# A nanobody against a Variovorax GAF domain

The starting design is a 122-residue nanobody that lays all three CDR loops against a GAF domain-containing protein from unclassified *Variovorax*. All structures are models, and each gain or loss of binding is computed rather than measured.

Target: MGLPRTLQTLSSILDAEGPSNGLAFLNEGVLHRYSAIYRLSGLTLKNVLLHDKAGKLRPEYLAAIPFDSSYCQFVVRDGQFRTDNSAADTRLRGYSYPSIALSYHSVPILNPSGEIWGTLSHFDTAALPLPDDEFALLKGAAPLLASFLVEP

Starting design: QVQLQESGGGLVQAGGSLRLSCAASGTLRFVFRMGWYRQAPGKERELVAGISSGGRTDYADSVKGRFTISRDNAKNTVYLQMNSLKPEDTAVYYCAVEILSLRRVGESNDYWGQGTQVTVSS

Modelled complex:
């Protein structure tokens, strides 16, 4: 099968099958168990969509995450955030974050005014790299997903 | 516009204690990190202690076990309890806060207090 790993392919999947299948397509190309969309609502990240490679029901602890102990803090501060292994990442010294998720690669999803709406991420409890081409795809995917998720 | 009001400095004998406080006010979006730095005459400014909004702390090795940082998020106030003070703790102590806008990504600002003198006599 091996559909091309391009924004054009993603856009076609989104148009024909919707954002859950678009997120599944993004996950198929990476080792990470989870790919997710979270919305920042107040100071809480609420899960909007989750793809679990293992096909399990979403655990309740993934349904909502406090902003002040999330990786989203660094996405907001820096415009994106990537770590292959948070346990070895000295940038995280002195900050609160969900240490059980060792790998996390994420970009912001913006509303039409350019303000933060939420995040699009790949994450796993294992330490895992994300190829630069897949992170570039994730960055390009965020605006496409925003058109299906963010109300004008 | 953010204002920092520091208090609690002064003169103390070696072995004594002081408690510094710093209240942040003004246009606060999200106070991401608060902390204390110090600068002794002729030396570089150094981190003493920091605390994130989630409560994670970080200390300079020279103060571990003697100083405790804490934070009241409702009041946007950070405290530094300094115990077992030594003459080498003598410095100007600066409050610092890092604030995130939560509107646009990549927008953060650092704010500094005017400093408060701590003098530890032998």

Numbering runs sequentially along each chain. In CDR1, Phe32 rests against target Gln73, Phe74, Arg77 and Tyr95. CDR2 follows the target loop from Arg93 to Ser96, while CDR3 reaches target Phe67, Val76, Pro108 and Ile116.

## CDR2 and the CDR3 surface

Where R56K and D110I are made, predicted affinity climbs. Lys56 still packs against target Gly94 and Tyr95 but gives up the arginine's hydrogen bonds, and binder Tyr59 gains a backbone bond to target Arg93. Position 110 makes no lasting contact either way. Arginine thus seems dispensable at 56, and this design becomes the current lead.

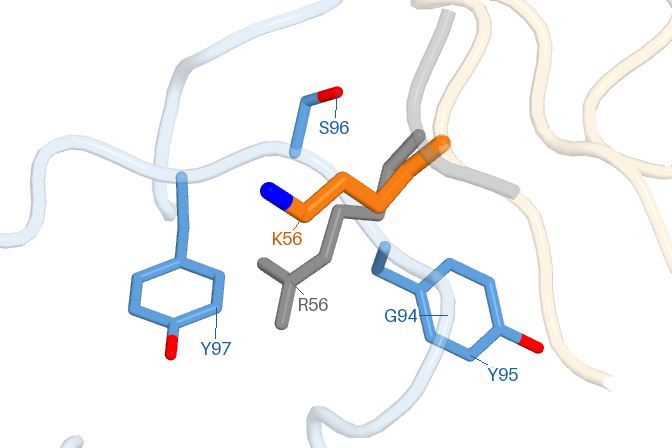
R56K beside target Gly94, Tyr95 and Ser96, with the old side chain gray, the new one orange and target residues blue. Throughout, dashed lines are the polar contacts of just the one model drawn; some don't hold up in repeat predictions, and the text doesn't count them.

The S53V, L100R, G106Y variant is predicted to lose much of its affinity, and no reliable pose emerges. In the lead, Ser53 only grazes the target, Leu100 packs against target Phe67 and Arg77, and Gly106 bonds backbone to backbone with target Val76. Arg100 may be repelled by Arg77, or tyrosine may crowd the backbone pairing.

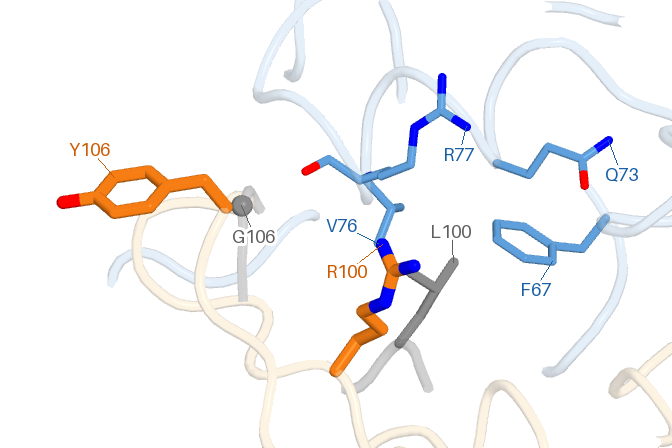
G106Y and L100R near target Phe67, Val76 and Arg77.

Were the binder to take on R33N, R104W and V105Y, the expected result would be a large loss of binding. The model cannot place this variant with confidence. Arg33 and Arg104 had hydrogen-bonded to target Tyr95 and Ser113, respectively. Val105 had nestled among target Val76, Gly79, Pro108 and Ile116, a space possibly too small for tyrosine.

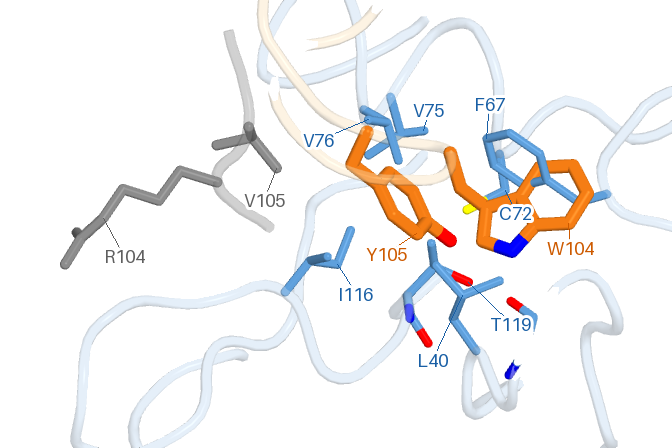
V105Y and R104W, laid onto the earlier pose, near target Val75, Val76 and Ile116.

The R33N, E98G, R103G mutant looks like a long step backward in the prediction, again without a dependable pose. Glu98 had hardly reached the target, but Arg103 had formed a salt bridge with target Glu115. Besides losing that pair and the arginine on target Tyr95, the design gains two glycines that may loosen CDR3.

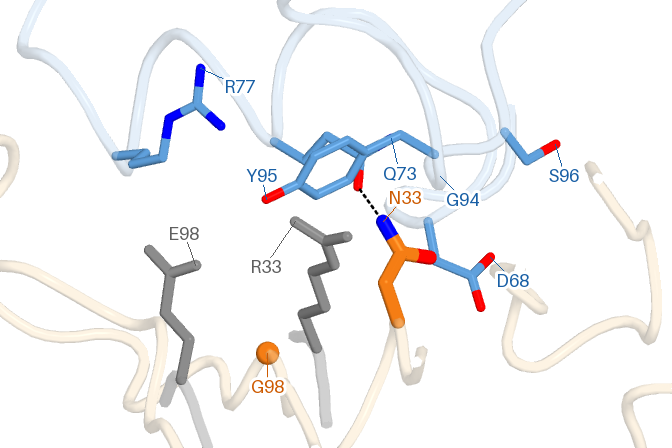
R33N and E98G near target Arg77, Gly94 and Tyr95.

## CDR1 and the hydrophobic contacts

Where F32L, G55L and L102R are made, computed affinity falls steeply and the pose becomes uncertain. Leucine cannot reproduce the flat ring of Phe32 against target Phe74 and Tyr95, and arginine puts a charge where Leu102 met target Phe67. Gly55 only brushed target Ser96, though replacing it could strain CDR2.

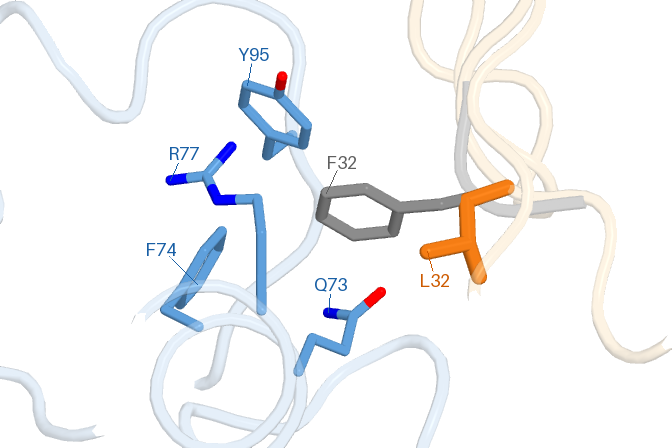
F32L, laid onto the earlier pose, among target Gln73, Phe74, Arg77 and Tyr95.

The R104S, V105L variant loses considerable affinity in the model. Ser104 drops the hydrogen bond to target Ser113, and Leu105 keeps its hydrophobic partners but loses target Gly79. Binder Leu102 leaves target Phe67 and takes over the backbone bond to target Ile116 from Arg103. Either mutation could have disturbed the loop.

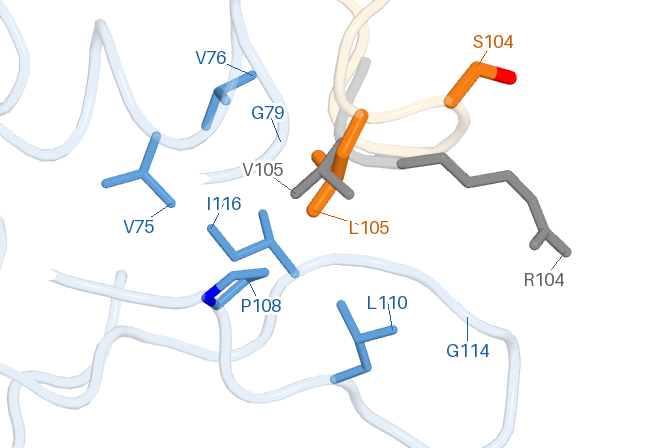
V105L and R104S near target Val76, Gly79, Pro108 and Ile116.

Adopting F30V, S101N and E107I is predicted to improve binding. Val30 keeps only target Phe67 of the phenylalanine's three partners, while Asn101 and Ile107 lightly touch target Val76. Binder Leu102 now packs against target Leu40 and Val76 and bonds to the Ile116 backbone. This nonpolar packing may help, although a similar shift accompanied the previous loss. The design becomes the current lead.

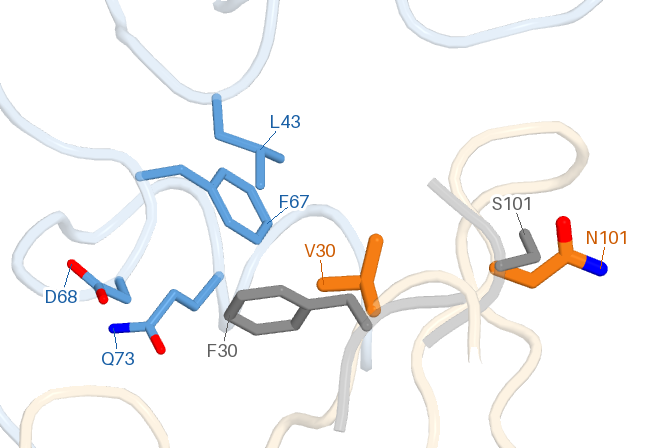
F30V and S101N near target Leu43, Phe67 and Asp68.

## The Tyr95 loop and the Ile116 patch

By computation, the S52H, K56D mutant looks like a major setback. Both positions had packed against target Tyr95, and neither holds a steady contact now. The binder shifts, breaking the salt bridge between its Asp58 and target Arg93. Histidine may be too bulky here, and aspartate lacks lysine's long aliphatic stem.

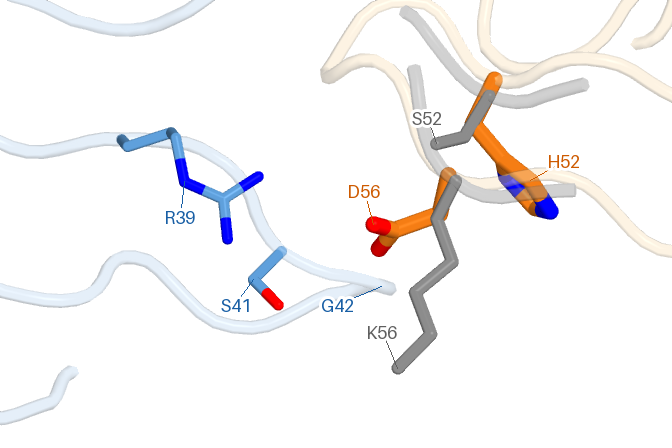
K56D and S52H near target Arg39, Ser41 and Gly42, with the old binder laid onto the new pose.

With G54N, L102H and R103Q, predicted affinity drops sharply and no convincing complex forms. Histidine is probably too polar for the patch of target Leu40, Val76 and Ile116, and glutamine cannot form a salt bridge with target Glu115. Asparagine might also disturb the backbone bond from Gly54 to target Ser96.

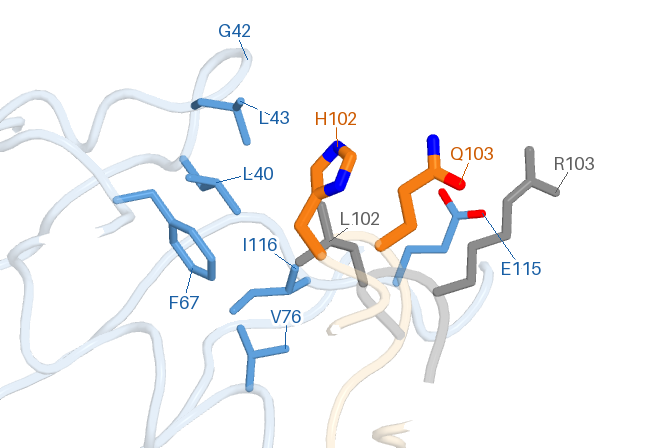
L102H and R103Q near target Leu40, Val76, Glu115 and Ile116.

The V30A, F32Q variant is computed to bind far more weakly, with no trustworthy pose. Alanine offers target Phe67 less surface, and glutamine replaces the ring against target Phe74 and Tyr95 with a polar amide. Together they likely strip CDR1 of its hydrophobic grip.

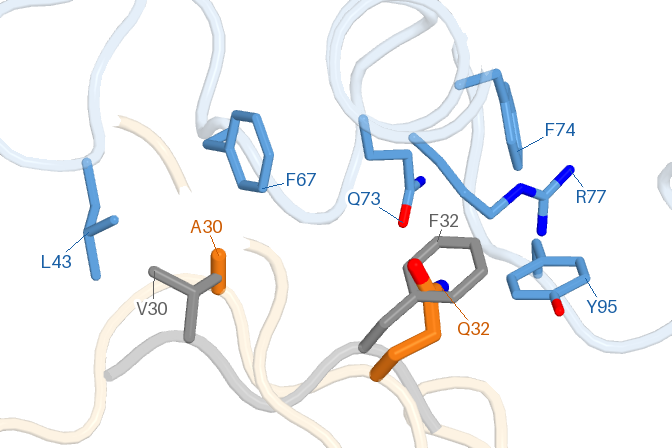
F32Q and V30A near target Phe67, Phe74, Arg77 and Tyr95.

Introducing R33F and I99E yields a predicted improvement in binding. Phe33 only skims target Tyr95, to which the arginine had hydrogen-bonded, and position 99 stays out of steady contact. Binder Asp61 gains a salt bridge with target Arg93, while Gly54 loses its backbone bond. These contacts do not clearly explain the gain. Both mutations enter the current lead.

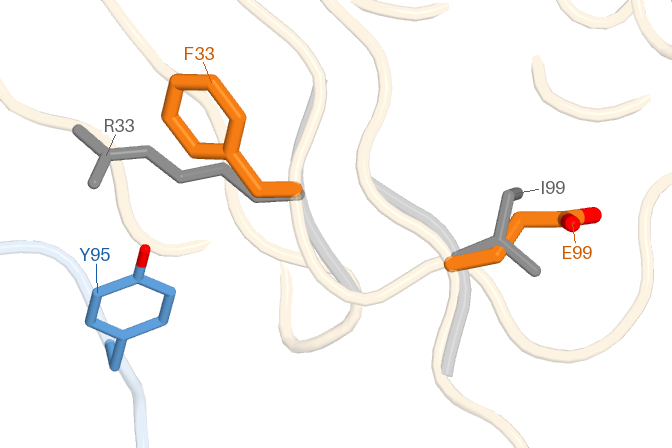
R33F and I99E, with target Tyr95.

## Around Asp68, Arg77 and Arg93

The V30M, G54Q, D58W mutant looks much worse in the prediction. Met30 adds target Leu43, Gln54 hydrogen-bonds to target Asp68, and binder Glu98 pairs with target Arg77. However, Trp58 lies against target Arg93 without the aspartate's salt bridge, and binder Ser52 loses its hold on target Gly94 and Tyr95. Those losses plausibly outweigh the additions.

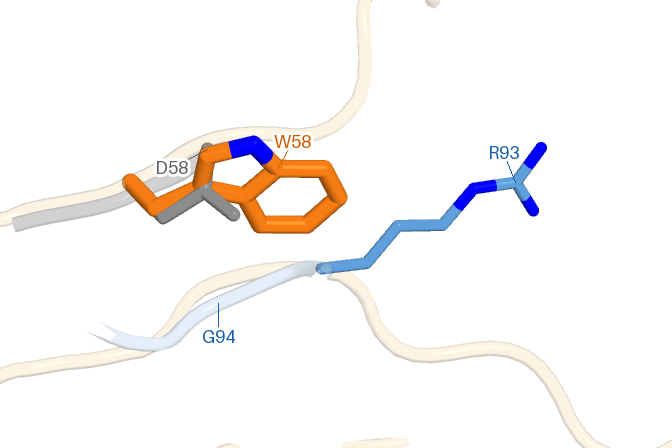
D58W beside target Arg93 and Gly94, with the old binder laid onto the new pose.

Where R29S, S53G and I107Q are made, modelled affinity rises. Position 29 has no steady contact, and Gly53 and Gln107 only graze the target. Binder Glu98 forms a salt bridge with target Arg77, this time with Asp58 retained, though the Asp61 bridge goes. The benefit may be indirect. This design becomes the current lead.

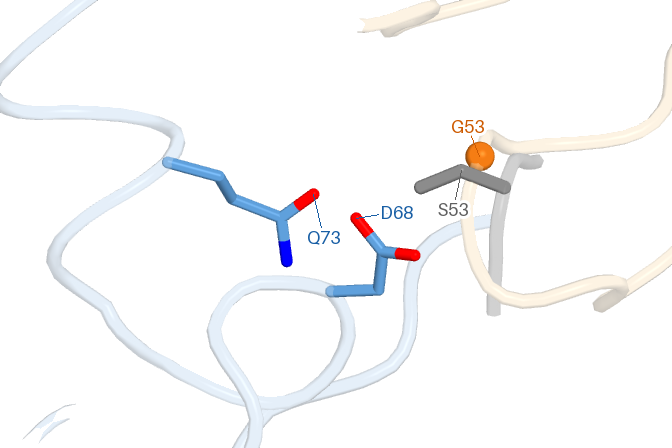
S53G near target Asp68 and Gln73.

The F32L, L102R variant loses predicted affinity. Leu32 no longer reaches target Phe74. Arg102 keeps target Leu40 and bonds to the target Gly42 backbone, but abandons Val76 and Ile116. Both mutations shed hydrophobic packing, the likely cost.

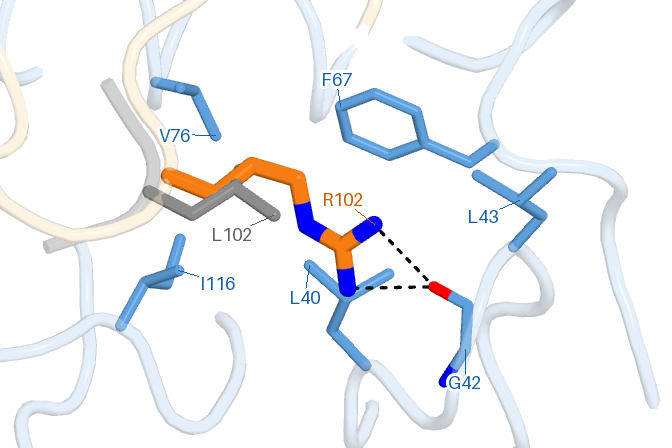
L102R near target Leu40, Gly42, Val76 and Ile116.

Were the binder to take on L100R and G106P, binding would be expected to suffer badly, and no credible pose is found. Leu100 had packed against target Phe67, Gln73, Val76 and Arg77, an unpromising site for another positive charge. Proline lacks an amide hydrogen and restricts the backbone, so it may break the pairing of Gly106 with target Val76.

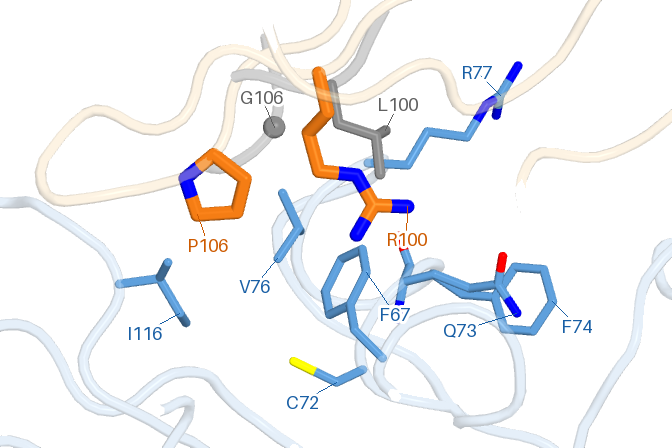
L100R and G106P, laid onto the earlier pose, near target Phe67, Val76 and Arg77.

## What this target wants

The best design carries R29S, F30V, R33F, S53G, R56K, I99E, S101N, E107Q and D110I. It has a confidently modelled interface and is predicted to bind far better than the start.

Final design: QVQLQESGGGLVQAGGSLRLSCAASGTLSVVFFMGWYRQAPGKERELVAGISGGGKTDYADSVKGRFTISRDNAKNTVYLQMNSLKPEDTAVYYCAVEELNLRRVGQSNIYWGQGTQVTVSS

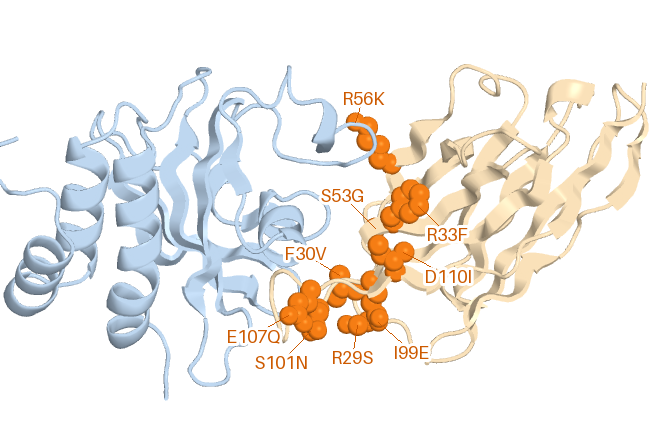
The final complex, with the target pale blue, the binder pale orange and side chains that differ from the start as orange spheres.

Because mutations came in groups, single-position preferences are inferences. The predictions favor a hydrophobic center on the binder: aromatic Phe32 against target Phe74 and Tyr95, Leu100 against target Phe67 and Val76, and Leu102 and compact Val105 around target Ile116. Valine suffices at 30, and Gly106 supplies a backbone bond to target Val76.

Around this center, they favor complementary charges, pairing binder Asp58, Glu98 and Arg103 with target Arg93, Arg77 and Glu115, respectively. Small Ser52 and long Lys56 suit the target's Tyr95 loop.

They disfavor polar or charged side chains at 32, 100 and 102, added bulk at 52, 105 and 106, and removal of the charges at 58 and 103. The predicted gains all come with mutations at the rim or away from the target, leaving the center intact.